# Designing a nanobody against a Rathayibacter toxicus protein

The target is a beta-ketoacyl synthase-like N-terminal domain-containing protein from Rathayibacter toxicus.

Target sequence: MTLGLRIRALVGTAVNPPAVPGFILSQFAPSVLDAANRALRDAALTEAERTLTGILLLTPCGDSETRDIVKQILDEHRRLSPLLLVQSTPTSIAGKIAADWGLTGPITTLATEQKLDGPVVAAIAVELLSDDDLTALLVIRQTPPTADTPALAAASVLSRKERT

Starting nanobody, numbered sequentially along the chain: QVQLVESGGGLVQAGGSLRLSCAASGYTEGLSAYGWFRQAPGKEREGVAAMLELIGLTLYADSVKGRFTISRDKGKNTVYLQMDSLKPEDTATYYCAANYGGGNMDEFKQWGQGTQVTVSS

Structure prediction before any mutation:
């Protein structure tokens, strides 16, 4: 029993997620994509359900490692590849997930220096799912790297309980 | 196989507080979702609180919002339910539940034996 939501999947990323072409400067995108792919696979959504699925990406700092590299290139007055600039935004990997899986719901990215309170995250998820046109929400929480831990991500696929 | 053991139940007067604990032991690696459920005599078991720790999401039943708080001490493998402003309607057997990550999480798969909470007027 899920207290008004159905939990279709809940997963964490692998320690060494697969590389992602075009997202090569950090583990941000590989970890986010790995968690999302595994959650969507495990949720076993129908094509109709996937079409009506949105994305909520929670990341305190986005892809700070790629952003720092871009800043260094600019500080050194070197030529910046447009592909590196695209990689530096967190929404880019969410867009790839949506394209790969045929998700056409809204993509919401929330960044804050502080971890969001669990009830606040739940309220956001419920509000996003209140759209009668959405059947599911892919929630991704990204954890930035520390000296002792790599960047990690976890994902869940949530849906509304069916109305009777 | 994981074992879940609830403690901290008892008799308390209305308006009082009680803190339930759920100690997890055995195969605890990979536990990723935690919940508290309750069942009053003659009623169906209902969800009270749930925590999807991997994504930082916490849910409460409407009847307990603002009064109950679920939390976890990772170092002790223990899940808590802080119950404040207790009402006689909160009288029930309270069960801890947990699940490993994965698909098809509509139902919690790992359950404790329950602890009794009785709220008197």
């Amino acid at each position: 029993m899920t207290l008004g939501l159905r939990i279709r999947a809940l997963v964490g990323t692998a320690v060494n997620p697969p590389a992602v072409p075009g997202f090569i400067l950090s583990q941000f995108a590989p970890s986010v994509l790995d968690a999302a792919n595994r959650a969507l696979r495990d949720a076993a959504l129908t094509e109709a359900e996937r079409t009506l699925t949105g994305i909520l990406l929670l990341t305190p700092c986005g892809d700070s490692e790629t952003r720092d590299i871009v800043k260094q290139i600019l500080d050194e007055h070197r030529r910046l590849s447009p592909l590196l600039l695209v990689q530096s935004t967190p929404t880019s990997i969410a867009g790839k997930i949506a394209a790969d899986w045929g998700l056409t719901g809204p993509i919401t990215t929330l960044a804050t220096e502080q971890k969001l309170d669990g009830p606040v995250v739940a309220a956001i998820a419920v509000e996003l799912l209140s759209d009668d046109d959405l059947t599911a929400l892919l929630v991704i929480r990204q954890t930035p790297p520390t000296a002792d831990t790599p960047a990690l991500a976890a994902a869940s696929v949530l849906s509304r309980k069916e109305r009777t | 196989q994981v074992q879940l053991v609830e403690s901290g139940g008892g008799l308390v007067q209305a308006g009082g507080s009680l803190r339930l604990s759920c100690a997890a032991s055995g195969y605890t690696e990979g536990l990723s979702a935690y919940g508290w459920f309750r069942q009053a005599p003659g009623k169906e078991r209902e969800g009270v609180a749930a925590m999807l720790e991997l994504i930082g999401l916490t849910l409460y039943a409407d009847s307990v919002k603002g009064r109950f708080t679920i939390s976890r001490d990772k170092g002790k493998n223990t899940v808590y339910l802080q119950m404040d402003s207790l009402k006689p309607e909160d009288t029930a057997t309270y069960y801890c539940a947990a699940n490993y990550g994965g698909g098809n999480m509509d139902e919690f798969k790992q359950w404790g034996q329950g602890t009794q909470v009785t709220v008197s007027s």

All structures and binding changes described here came from computational prediction, not laboratory measurement.

## 1. Leu54 to Met

Replacing the nanobody's Leu54, in CDR2, with Met left predicted binding about the same. Both side chains lay against the target's Leu10 and Val11, with Met reaching Gly12 instead of Ala154. One hydrophobic residue seemed to serve as well as the other, and the starting design remained the parent.

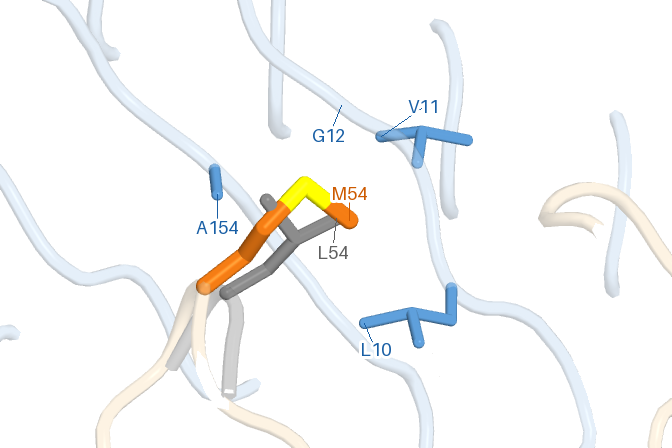
Leu54 to Met beside target Leu10, Val11, Gly12 and Ala154, with the old side chain gray, the new one orange and the target blue. Here and below, any dashes link polar atoms that lie close in one sampled model; a bond that most other predictions lack is treated as absent in the text.

## 2. Gly56 to Asn and Gly103 to Arg

With Gly56 replaced by Asn in CDR2 and Gly103 by Arg in CDR3, predicted binding was stronger. Both glycines had only grazed the target. Asn56 hydrogen-bonded to the backbone of target Leu116 and rested against Arg141, while Arg103 formed a salt bridge with target Asp42. Either new polar contact could have helped, and the variant became the parent.

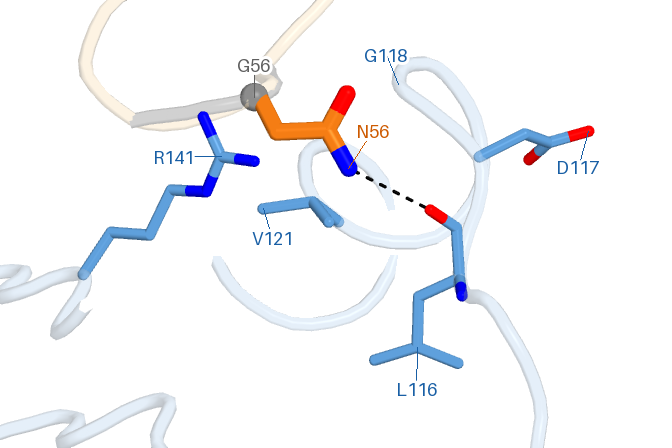
Gly56 to Asn among target Leu116, Asp117, Gly118, Val121 and Arg141.

## 3. Ala50 to Val

Changing Ala50 to Val in CDR2 strengthened predicted binding. Ala had scarcely reached the target's Leu3, whereas Val packed against it, probably filling a small hydrophobic gap. Val50 was carried forward. In this new parent, Arg103 still touched target Asp42, but without the salt bridge.

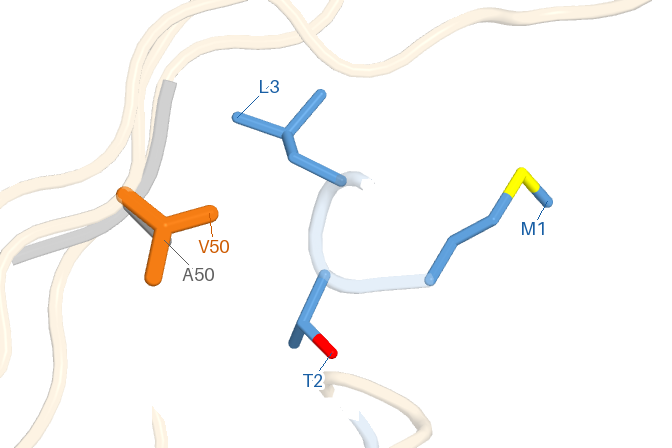
Ala50 to Val near target Met1, Thr2 and Leu3.

## 4. Thr58 to Ser and Arg103 to Phe

Replacing Thr58 with Ser and Arg103 with Phe gave weaker predicted binding. Ser58 preserved the backbone hydrogen bond to target Gly118 and the contact with Pro119. Phe103 sat against target Asp42, where a nonpolar ring is a poor partner for a carboxylate. That made Phe the likelier cause, although this pair alone could not establish it. Neither replacement was kept.

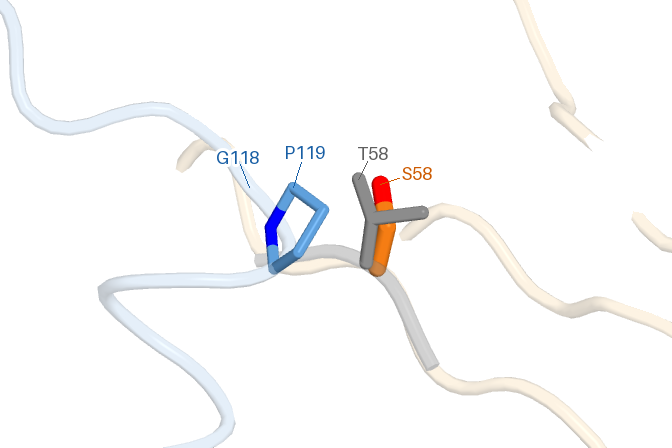
Thr58 to Ser beside target Gly118 and Pro119.

## 5. Leu57 to Met

Predicted binding was essentially unchanged when Leu57 in CDR2 became Met. Leu lay on Val121 and Ala122 in a target helix, and Met extended that contact to Ala125 and Leu158. The extra reach brought no evident benefit, so Leu57 stayed.

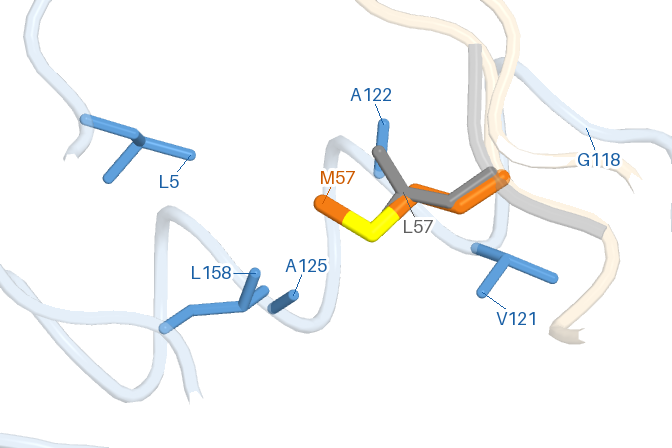
Leu57 to Met among target Val121, Ala122, Ala125 and Leu158.

## 6. Asp106 to Gly

Replacing Asp106 in CDR3 with Gly weakened predicted binding. Asp had formed a salt bridge with the target's Arg6 and hydrogen bonds to the backbone at Met1 and Ile7. Gly managed only a backbone hydrogen bond with Ile7. Losing the charge pair, perhaps along with added loop flexibility, plausibly explained the decline, and the parent retained Asp106.

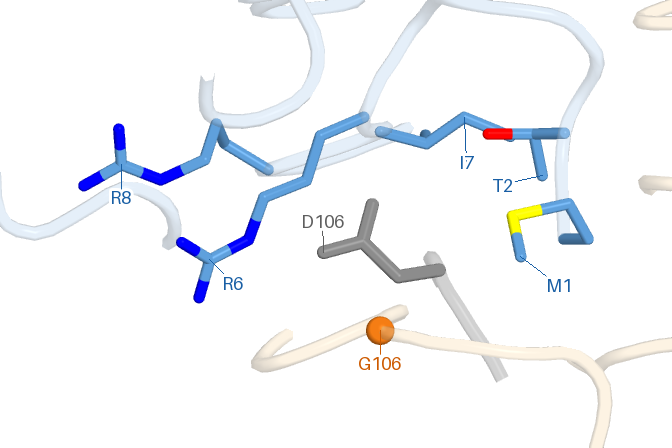
Asp106 to Gly near target Met1, Arg6 and Ile7.

## 7. Thr58 to Ser

On its own, Thr58 to Ser made little difference to predicted binding. Ser lost contact with target Pro119 but held the hydrogen bond to Gly118, which uses the backbone and does not need Thr's methyl group. This pointed to Phe103 as the main liability in variant 4. Thr58 remained.

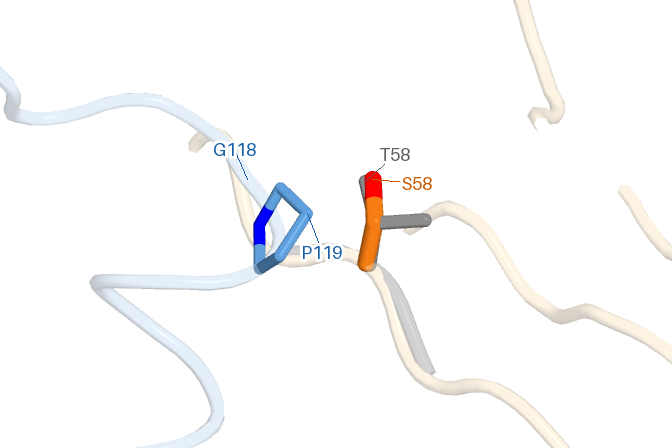
Thr58 to Ser next to target Gly118 and Pro119.

## 8. Ile55 to Val

Shortening Ile55 to Val in CDR2 left predicted binding much as it was. Ile nestled among the target's strand residues Leu10, Val139, Arg141, Ala154, Ala155 and Ser156. Val missed Val139 but reached the rest, so a slightly smaller branched side chain apparently sufficed. The parent kept Ile55.

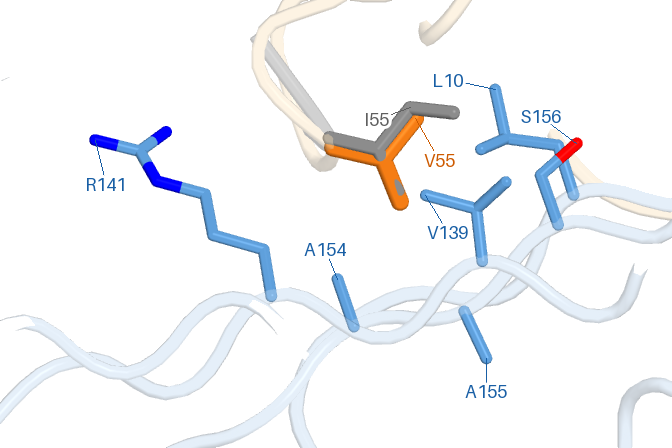
Ile55 to Val against target Leu10, Val139, Arg141 and Ala154 to Ser156.

## 9. Gly102 to Leu and Asn104 to Gly

A variant combining Gly102 to Leu with Asn104 to Gly, both in CDR3, had weaker predicted binding. The two positions kept their backbone hydrogen bonds to target Leu10 and Arg8, and even added contacts with Ile7 and Asp42. The nanobody's Met105, however, lost its hydrogen bond to Ile7 and its packing against Ile7 and Leu10. The pair may have shifted the loop along this target strand, and it was discarded.

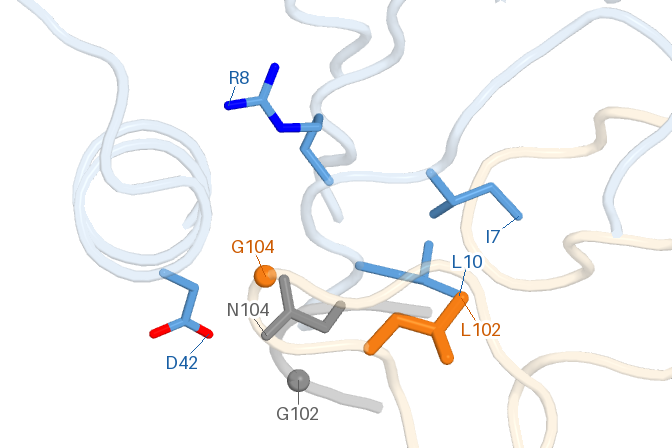
Gly102 to Leu and Asn104 to Gly near target Ile7, Arg8, Leu10 and Asp42.

## 10. Arg103 to Tyr and Asp106 to Tyr

When Arg103 and Asp106 both became Tyr, predicted binding was much weaker. Tyr103 only brushed the target. Tyr106 lay against target Arg6 and Arg8 but gave up Asp's salt bridge and hydrogen bonds, and the nanobody's Asn104 lost its backbone bond to Arg8. Aromatic packing seemed a poor substitute for this polar network, though the blame could not be divided between the replacements. Neither was adopted.

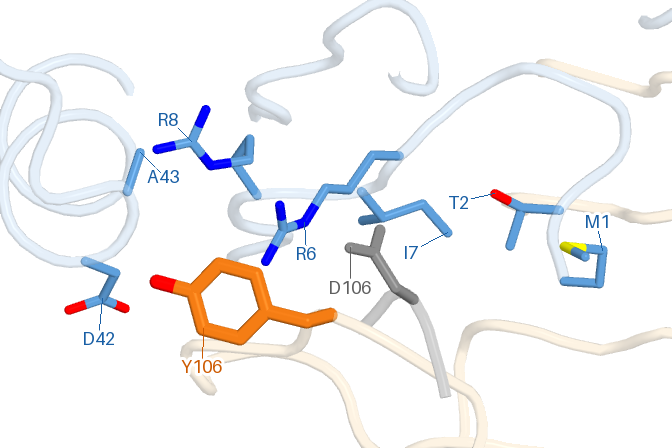
Asp106 to Tyr near target Met1, Arg6, Ile7 and Arg8.

## 11. Leu54 to Gly

Replacing Leu54 with Gly had no clear effect on predicted binding. Packing against target Leu10 disappeared, while the backbone of Gly54 took over a hydrogen bond to target Arg141 from the nanobody's Glu53. The Leu side chain appeared dispensable, but with no gain the parent stood.

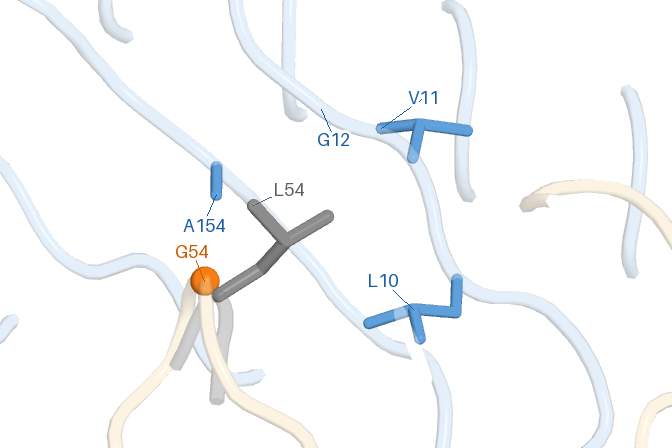
Leu54 to Gly near target Leu10, Val11, Gly12 and Ala154.

## 12. Leu54 to Val

Leu54 to Val also left predicted binding level. Val maintained the contact with target Leu10 and added one with Ala154. With Met, Gly and Val all tolerated, position 54 looked permissive, and Leu stayed.

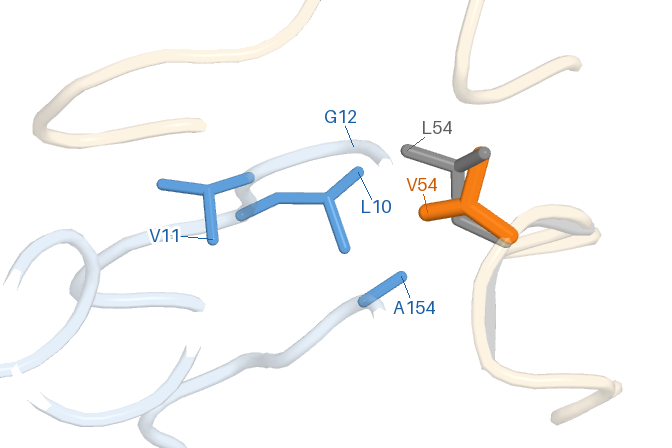
Leu54 to Val beside target Leu10, Val11, Gly12 and Ala154.

## 13. Asn56 to Leu and Asn104 to Phe

Together, Asn56 to Leu and Asn104 to Phe produced about the same predicted binding. Leu56 still touched target Arg141 but lacked the hydrogen bond to Leu116. Phe104 packed against target Ile7 and Leu10, and its backbone bond moved from Arg8 to Leu10. The nanobody's Met105 lost its hold on Ile7, and Arg103 left target Asp42. New hydrophobic contacts may have offset these losses. The parent was unchanged.

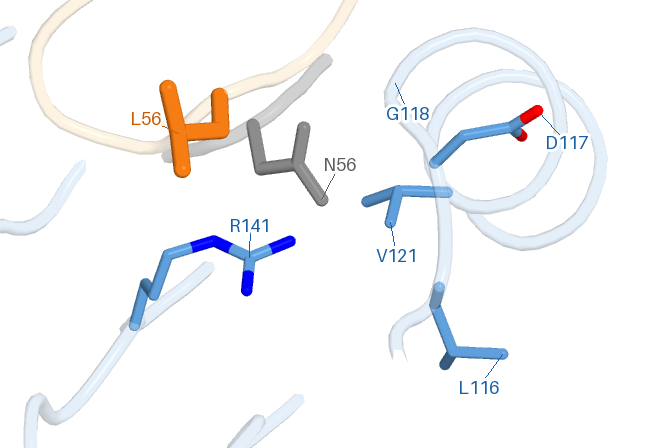
Asn56 to Leu among target Leu116, Asp117, Gly118, Val121 and Arg141.

## 14. Ala33 to Val and Val50 to Tyr

Replacing Ala33 in CDR1 with Val and Val50 with Tyr made predicted binding far weaker. Position 33 hardly met the target before or after. Tyr50 contacted target Ile7 instead of Leu3, and the nanobody's Thr58 lost both its backbone bond to target Gly118 and its contact with Pro119. The ring may have been too large for the space Val filled, though Val33 could also have contributed. Both replacements were dropped.

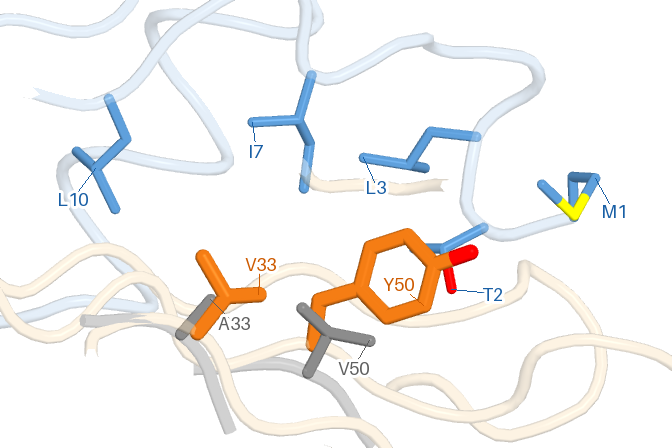
Ala33 to Val and Val50 to Tyr near target Leu3, Ile7 and Leu10.

## 15. Arg103 to Gly

Returning Arg103 to Gly barely altered predicted binding. Arg had leaned on target Asp42, whereas Gly only skimmed Arg8, Ala9 and Asp42. Arg therefore seemed to add little in this parent, although it was retained. This hinted that Asn56 had mattered more in variant 2, but Asn56 was never tested alone.

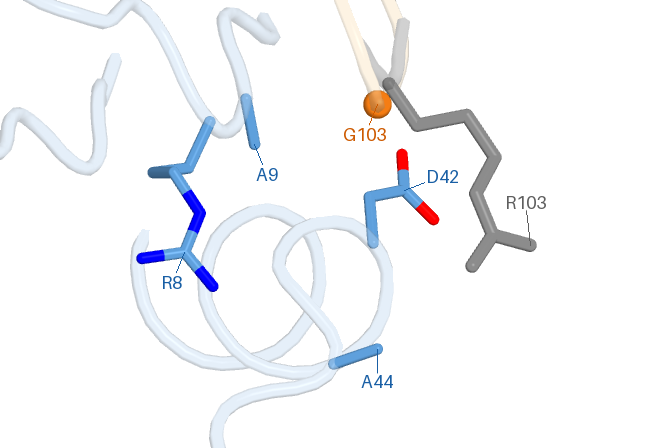
Arg103 to Gly near target Arg8, Ala9 and Asp42.

## 16. Gly101 to Glu

Predicted binding grew stronger when Gly101 in CDR3 was replaced with Glu. Gly had made only glancing contact with target Leu10. Glu packed against Val11 and hydrogen-bonded to the backbone of Gly12, while the nanobody's Met105 and Asp106 gained packing against Ala9 and Ile7, respectively. Glu probably extended the loop's grip along the target strand, and this variant became the parent.

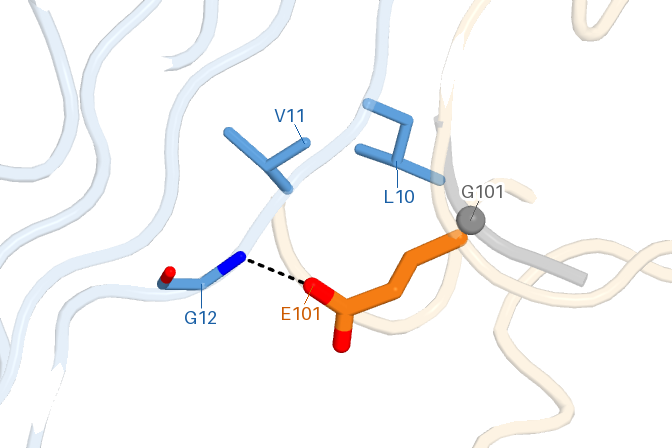
Gly101 to Glu beside target Leu10, Val11 and Gly12.

## 17. Gly102 to Ser and Asn104 to Leu

Changing Gly102 to Ser and Asn104 to Leu resulted in weaker predicted binding. Ser102 kept the backbone bond to target Leu10. Asn104 had hydrogen-bonded to target Arg6 and the backbone of Arg8, but Leu104 made no stable contact, and the nanobody's Met105 lost its backbone bond to Ile7. As in variant 9, the strand pairing seemed disturbed, with neither replacement isolated as the cause. The parent was kept.

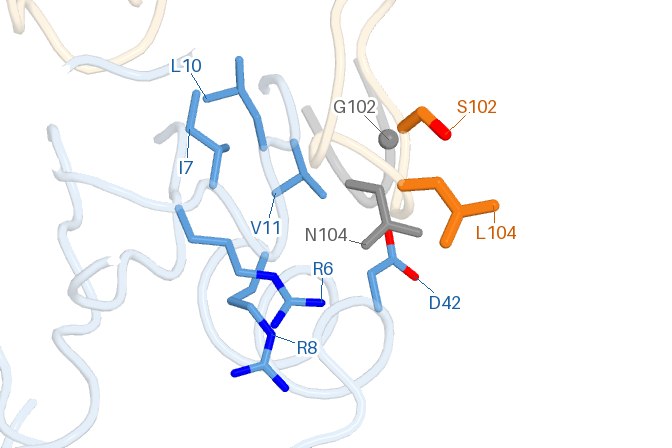
Gly102 to Ser and Asn104 to Leu near target Arg6, Ile7, Arg8 and Leu10.

## The resulting design

The best design was variant 16, which carried Ala50 to Val, Gly56 to Asn, Gly101 to Glu and Gly103 to Arg. Its predicted binding was much stronger than the starting nanobody's, and its interface was modelled with confidence.

Final sequence: QVQLVESGGGLVQAGGSLRLSCAASGYTEGLSAYGWFRQAPGKEREGVAVMLELINLTLYADSVKGRFTISRDKGKNTVYLQMDSLKPEDTATYYCAANYEGRNMDEFKQWGQGTQVTVSS

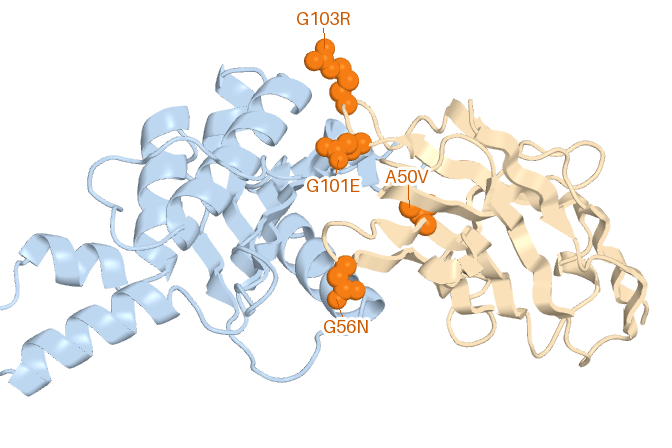
The final complex, with the target pale blue, the nanobody pale orange and the side chains that differ from the start as orange spheres.

## What this target wants from a binder

The predictions favored a CDR3 that ran along the target's Arg6 to Gly12 strand, with backbone hydrogen bonds from nanobody positions 102, 104 and 105. Glu101 secured one end at target Val11 and Gly12, and Asp106 secured the other through a salt bridge to Arg6. Gly102, Asn104 and Met105 were the safest choices in between, while position 103 accepted Arg or Gly.

In CDR2, the predictions favored Val50 against target Leu3, Ile or Val at 55 on the sheet, and Leu or Met at 57 on the helix. Thr or Ser at 58 preserved the backbone bond to target Gly118. Asn56 was a reasonable choice beside target Leu116, though its individual contribution remained uncertain, and position 54 tolerated every residue tried.

The predictions argued against removing Asp106, placing aromatic rings at 50 or 103, and replacing Gly102 and Asn104 together, although most of that evidence came from paired replacements.